# Substitutions in a minibinder against excisionase

The target is an excisionase from Pseudomonadota, or possibly one domain of it, and the binder is a helical minibinder of 94 residues.

Target sequence: MNQPNLPPVVVVPARYVLLPLANAITGYTVKAMERKIERGDWIEGKVWRRAPDGHIMIDIQGYQRWVENL

Starting binder sequence: SLEEQEAINAGKTEDQLKEQLQNLIAFRARFAKASAELQAGLIKEMNEGGASEKQRAKAYAGFKAAKDYIEDLGRRIESKKKFVAEKRAARLAQ

The site on the target combines loop residues, including Val10, Val12 and Pro13, with two helical stretches. One presents the nonpolar Leu21 and Ile25. The other runs from Ile60 through Tyr63, Gln64 and Glu68 and leads into Leu70, the last residue of the chain. The binder faces this surface mainly with its second and third helices.

All structures and binding outcomes here are model predictions, and experiments might show something different. Each variant is compared with the reference, meaning the best design so far, beginning with the starting sequence.

## Variant 1: K80R

Lys80, on the binder's third helix, forms a salt bridge with target Glu68. With arginine in its place, the design ranks lower than the reference. The variant cannot be placed reliably on the target, so there are no contacts to explain why keeping the positive charge is not enough.

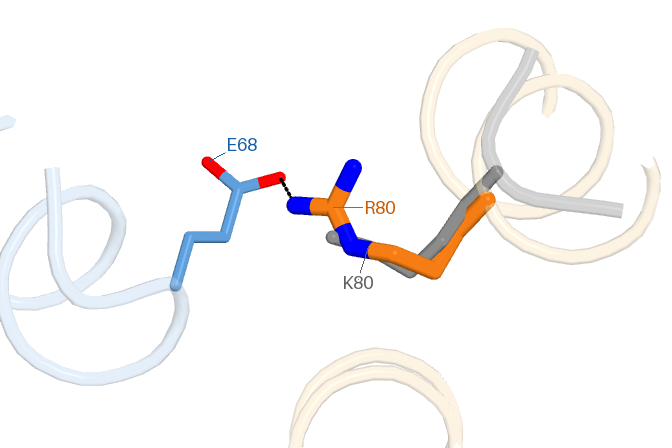
K80R beside target Glu68, with the old side chain in gray, the new one in orange and the target in blue. Only one of the repeated predictions is pictured each time, with dashes for its possible hydrogen bonds; the text counts only contacts that most of the models share.

## Variant 2: L24V

Leu24, on the binder's second helix, rests against target Gln64. The valine variant underperforms in silico, and leucine stays. No dependable bound structure emerges. Valine is shorter and its branched beta carbon suits helices less well, so lost reach or a less stable helix could be responsible.

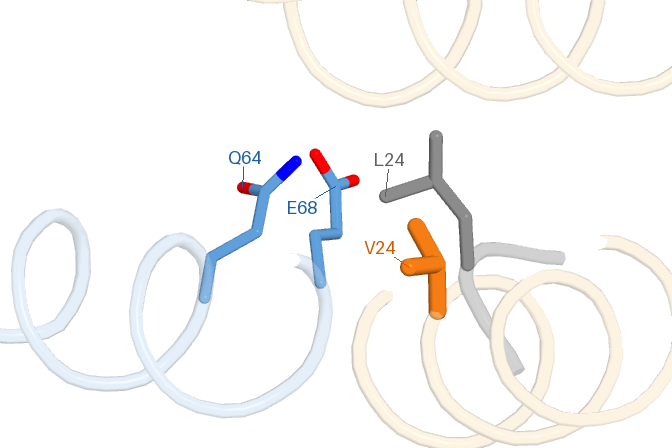
L24V with target Gln64 and Glu68.

## Variant 3: Y69V

Valine replaces Tyr69, whose ring extends from the binder's third helix to target Ile60 and Gln61. This design is predicted to bind worse and is set aside. Its position on the target is uncertain, but a small aliphatic side chain probably cannot cover the surface that the ring does.

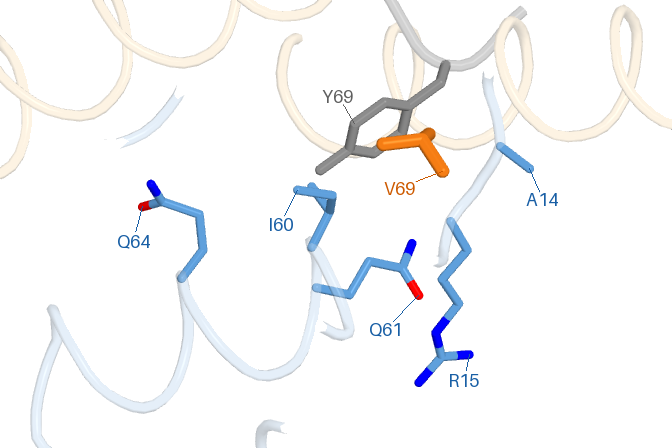
Y69V among target Ala14, Arg15, Ile60, Gln61 and Gln64.

## Variant 4: N23P

Asn23, in the binder's second helix, has no consistent contact with the target. With proline here, the design ranks far higher and becomes the reference.

Pro23 lies against target Leu70, and the binder shifts on the site. Binder Gln5 now meets target Glu68, and binder Gln5 and Lys12 both hydrogen-bond to target Asn69. In exchange, the salt bridge from Lys12 to Glu68 disappears, as do the contacts of binder Phe27 with target Ile60 and binder Gln39 with target Val12.

Proline usually disturbs a helix because it lacks a backbone amide hydrogen. Here its ring offers Leu70 a nonpolar partner, and its constrained backbone may reshape the helix to fit the site. With so much moving, the gain cannot be assigned to one contact.

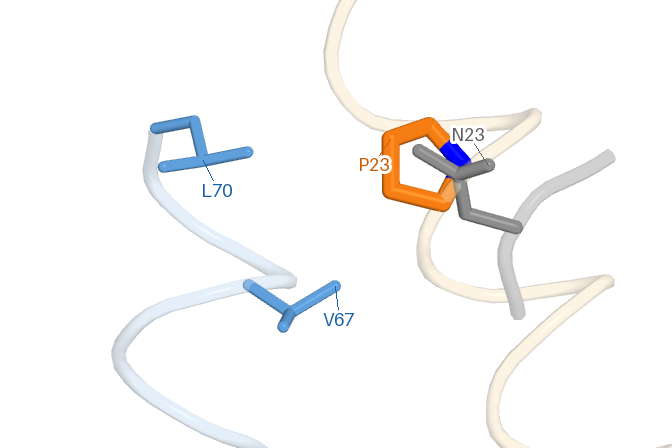
N23P with target Val67 and Leu70.

## Variant 5: Q5I

Gln5, on the binder's first helix, touches target Glu68 and hydrogen-bonds to Asn69. The isoleucine variant outperforms the reference in silico, so N23P+Q5I is carried forward.

Ile5 itself makes no lasting target contact. Elsewhere, binder Gln20 gains a hydrogen bond to the backbone of target Glu68, while binder Phe27 and Tyr69 regain target Ile60 and Gln61, respectively. Binder Lys12 and Gln20 let go of target Asn69, and Pro23 leaves Leu70. The benefit seems indirect: releasing Asn69 may let the main helices settle better.

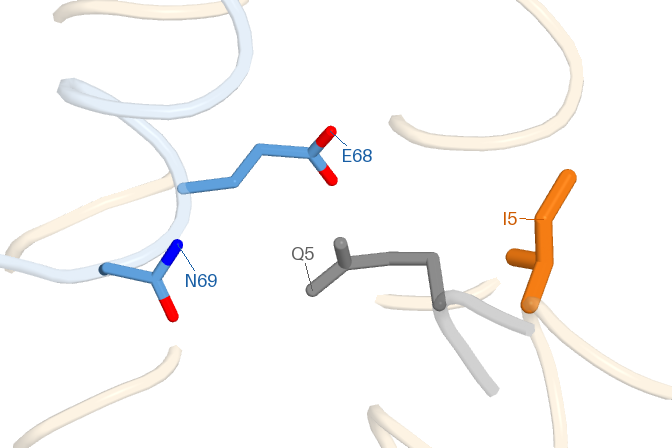
Q5I with target Glu68 and Asn69.

## Variant 6: K80R

Arginine again replaces binder Lys80, which in this reference lies against target Glu68 and forms a salt bridge with it. The variant ranks far lower, and lysine is retained.

Arg80 keeps both interactions. Binder Arg76 gains contact with target Gln64 and Glu68, while binder Ala66 loses target Val12. The broader guanidinium group may disturb how the third helix sits, but these modest changes do not explain so large a drop.

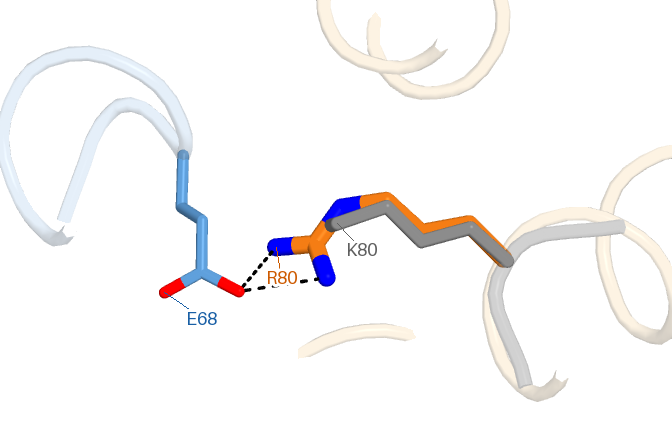
K80R next to target Glu68.

## Variant 7: G49N

Gly49, at the end of the binder's second helix, has no regular partner on the target. Asparagine leaves the ranking about the same and is not adopted. It only grazes target Pro4, which suggests that this position is too peripheral to add much.

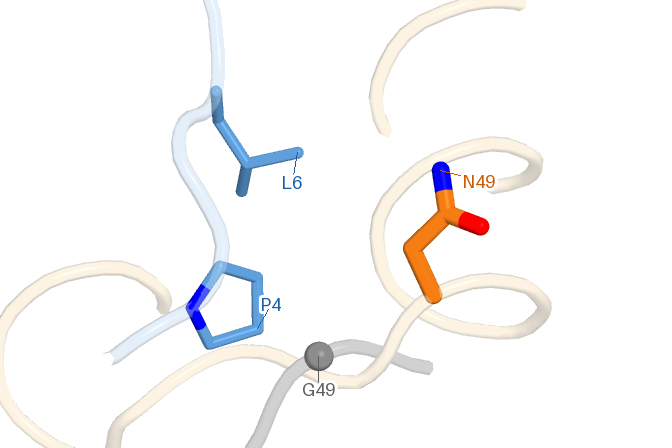
G49N with target Pro4 and Leu6.

## Variant 8: Q20S

Gln20, on the binder's second helix, touches target Glu68 and Leu70 and hydrogen-bonds to the backbone of each. When it is shortened to serine, the design is predicted to bind worse, so glutamine stays.

Ser20 keeps the interactions with Glu68 but loses Leu70. Binder Lys12, Pro23 and Leu24 pick up target Asn69, Leu70 and Val67, respectively, while binder Ala66 loses target Val12 and Lys80 loses its salt bridge. Glutamine's length probably matters because it can span both backbone sites.

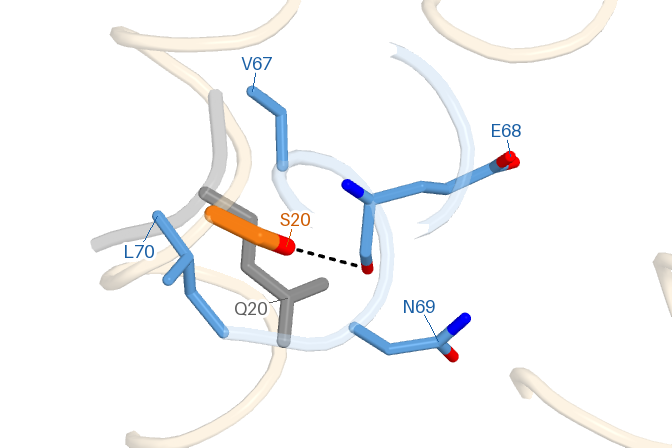
Q20S with target Val67, Glu68, Asn69 and Leu70.

## Variant 9: L24A

Binder Leu24, now in contact with target Glu68, is cut back to alanine. The variant underperforms by a wide margin in silico and is dropped. It yields no trustworthy binding geometry. Alanine favors helices, so this result and L24V together point more to a need for leucine's nonpolar bulk and reach than to helix stability.

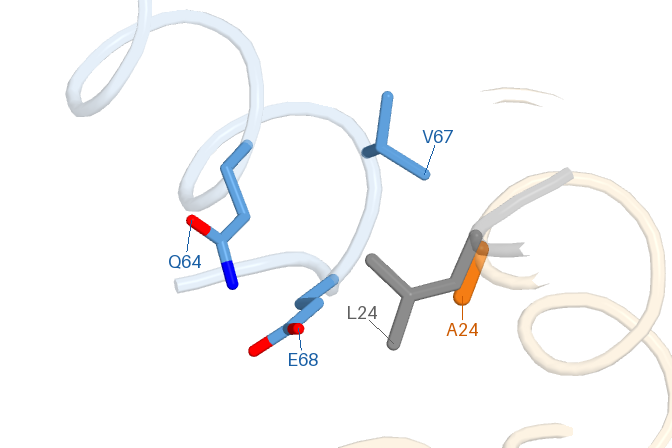
L24A with target Gln64, Val67 and Glu68.

## Variant 10: G49S

Serine replaces binder Gly49, which still lacks a stable target contact. The design ranks about level with the reference, and glycine remains. Ser49 just brushes target Leu6, while binder Leu24 and Arg30 gain target Val67 and Thr26, respectively. Like asparagine, this small polar residue appears to be tolerated at the edge of the site without contributing.

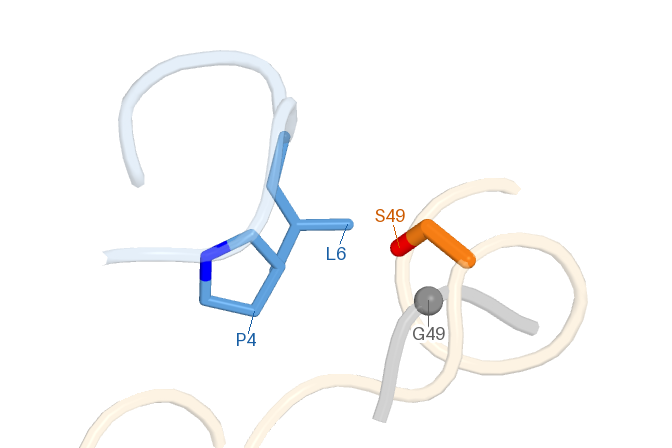
G49S with target Pro4 and Leu6.

## Variant 11: E19R

Glu19, on the binder's second helix, touches target Leu70, and arginine reverses its charge. This variant is predicted to bind better, making N23P+Q5I+E19R the reference.

Arg19 keeps the contact and adds a hydrogen bond to the Leu70 backbone. Along the same helix, binder Pro23, Leu24 and Arg30 gain target Leu70, Val67 and Thr26, respectively. Arginine can donate a hydrogen bond where charged glutamate cannot, and a positive side chain plausibly suits the acidic end of the target chain.

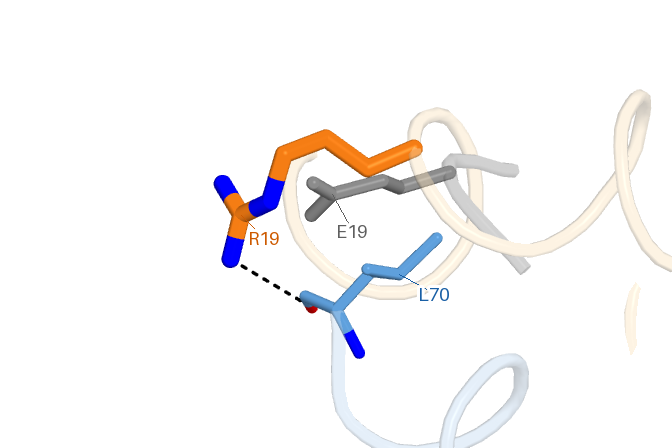
E19R beside target Leu70.

## Variant 12: L38H

Leu38, farther along the binder's second helix, contacts target Val12 and Leu21. Histidine makes little difference to predicted binding, and the reference is unchanged.

His38 keeps Val12 and trades Leu21 for target Val10, which it touches and engages through a backbone hydrogen bond. Binder Phe31 also reaches Val12. The new interactions with the loop may roughly offset the lost nonpolar contact.

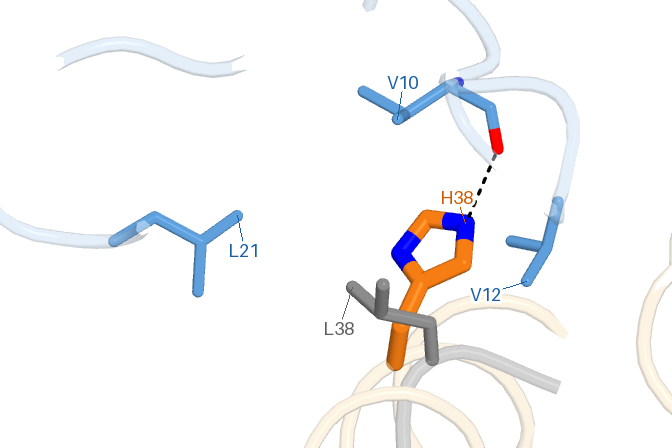
L38H with target Val10, Val12 and Leu21.

## Variant 13: R76Q

Arg76, on the binder's third helix, forms a salt bridge with target Glu68. With neutral glutamine, the design ranks far lower, and arginine is kept.

Gln76 hydrogen-bonds to target Gln64 instead, and the binder shifts, bringing its Leu24 against Gln64 too. Binder Lys12 loses its hydrogen bond to the Glu68 backbone, and binder Arg19 and Gln20 lose theirs to the backbone of target Leu70. The salt bridge therefore seems to hold the binder in an orientation that allows these other bonds.

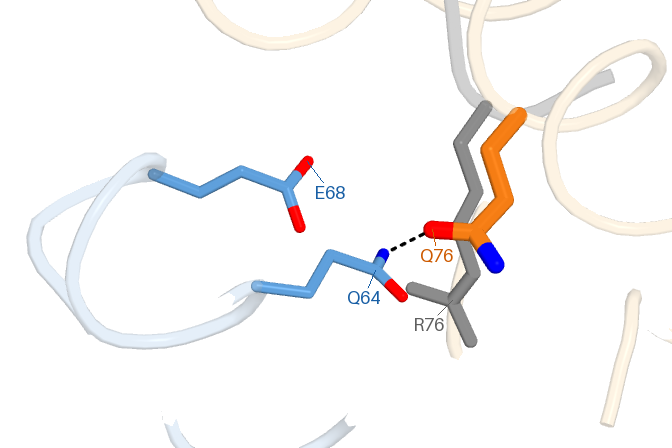
R76Q with target Gln64 and Glu68.

## Variant 14: G62A

Gly62, in the binder's third helix, makes only glancing contact with target Val12 and Pro13. The alanine variant performs on a par with the reference in silico and is not carried forward. Ala62 meets target Val11, and binder Phe31 gains Val12. There appears to be room for a methyl group, with little to gain from filling it.

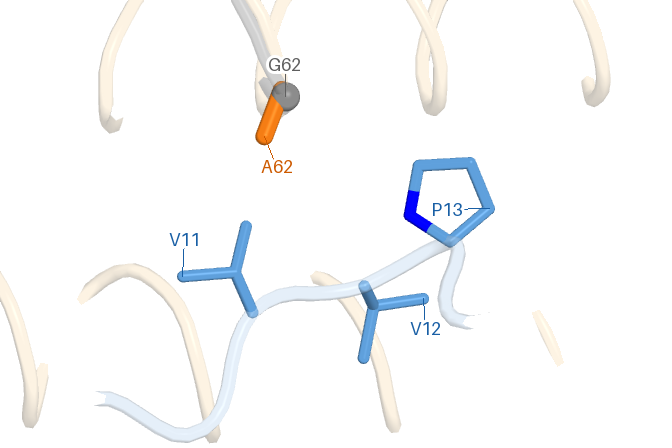
G62A with target Val11, Val12 and Pro13.

## Variant 15: Q16Y

Tyrosine replaces Gln16, which sits early in the binder's second helix and only skims target Leu70. The design is predicted to bind far worse, so glutamine stays. No reliable complex is available to explain this. A bulky ring might crowd the target's chain end, where binder Arg19 and Gln20 make their hydrogen bonds.

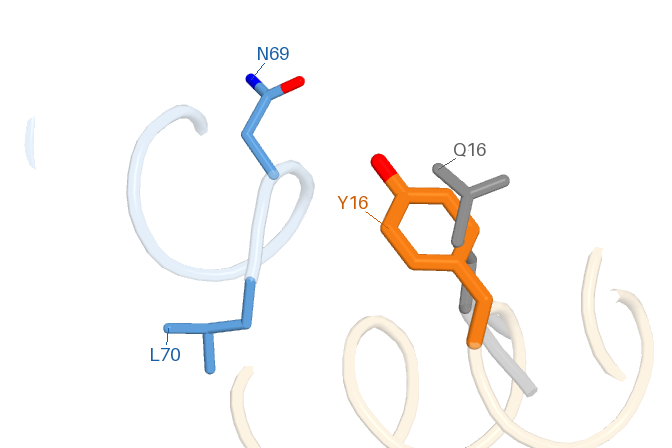
Q16Y laid onto the earlier design's pose, with target Asn69 and Leu70.

## Variant 16: R19F

Binder Arg19 touches target Leu70 and hydrogen-bonds to its backbone. Phenylalanine at this position underperforms in silico, leaving the reference in place. Phe19 still contacts Leu70 but cannot make the hydrogen bond. Glutamate also offers contact alone, so arginine's advantage over both probably lies in that bond, its positive charge, or the two together.

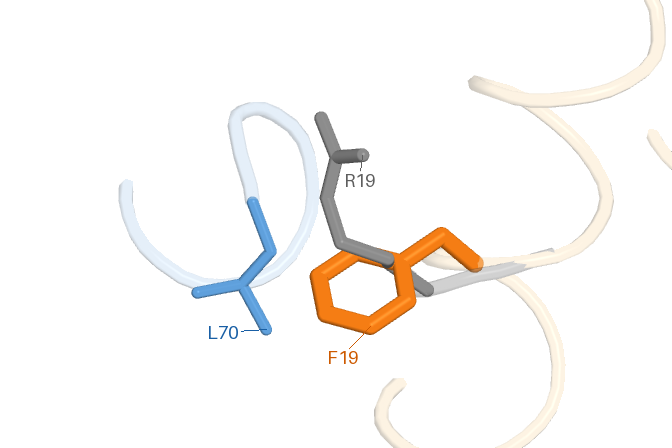
R19F beside target Leu70.

## Variant 17: K80Y

Binder Lys80, lying against target Glu68 and paired with its charge, becomes tyrosine. The ranking is essentially unchanged, and lysine remains.

Tyr80 stays against Glu68 and replaces the salt bridge with a hydrogen bond, while binder Gln20 gains contact with target Asn69. Since neutral tyrosine is tolerated and arginine ranks lower in both earlier backgrounds, fit seems to matter more here than charge.

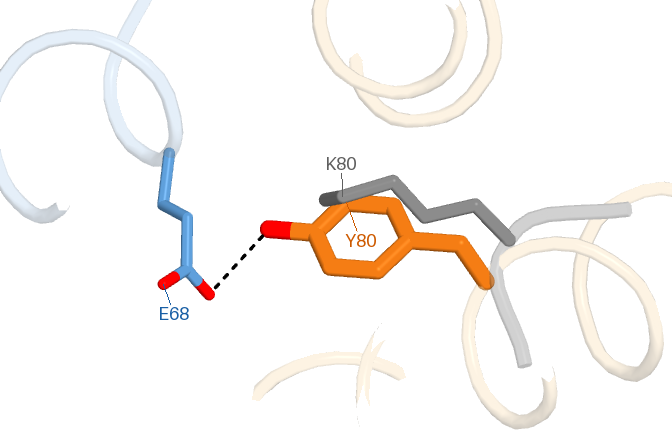
K80Y next to target Glu68.

## The final design and what the target favors

The best design overall is Q5I+E19R+N23P. It ranks far higher than the start, and its interface is predicted with confidence.

Final binder sequence: SLEEIEAINAGKTEDQLKRQLQPLIAFRARFAKASAELQAGLIKEMNEGGASEKQRAKAYAGFKAAKDYIEDLGRRIESKKKFVAEKRAARLAQ

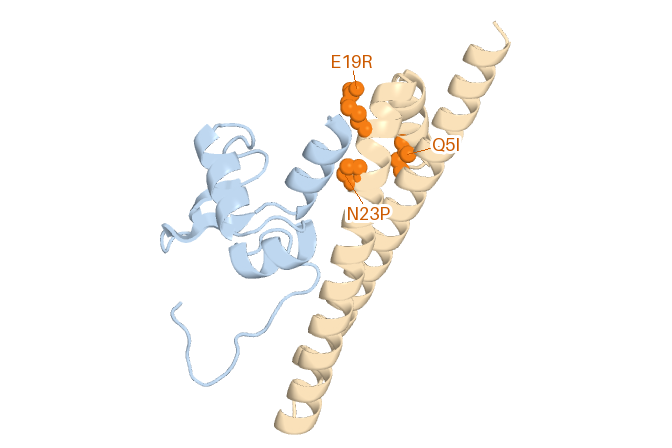
The whole final complex, with the target in pale blue, the binder in pale orange and the side chains that differ from the start as orange spheres.

The predictions favor a binder that surrounds target Glu68 and Leu70 with long hydrogen-bond donors. Binder Lys12, Arg19 and Gln20 engage the backbone there, while Arg76 and Lys80 pair with the Glu68 side chain. Arginine is preferred at binder positions 19 and 76, glutamine at 20, and either lysine or tyrosine at 80. Proline at 23 and isoleucine at 5 are also favored, perhaps partly through how they seat the binder.

The rest of the modelled interface is largely nonpolar. Binder Leu24 covers target Val67 and Glu68, and binder Tyr69 lies across target Ile60, Gln61 and Gln64; both positions appear to need large side chains. Binder Phe27 and Phe31 cover target Ile25 and Ile60, although no variant tests them. Toward the target's N-terminal loop, binder positions 38, 49 and 62 accept the substitutions tried without a predicted gain.

On the binder, the predictions argue against shrinking Gln20, Leu24 or Tyr69, neutralizing Arg76, placing arginine at 80, or putting an aromatic ring at 16 or 19. They favor keeping nonpolar bulk against the target's helices while preserving the hydrogen bonds around its chain end.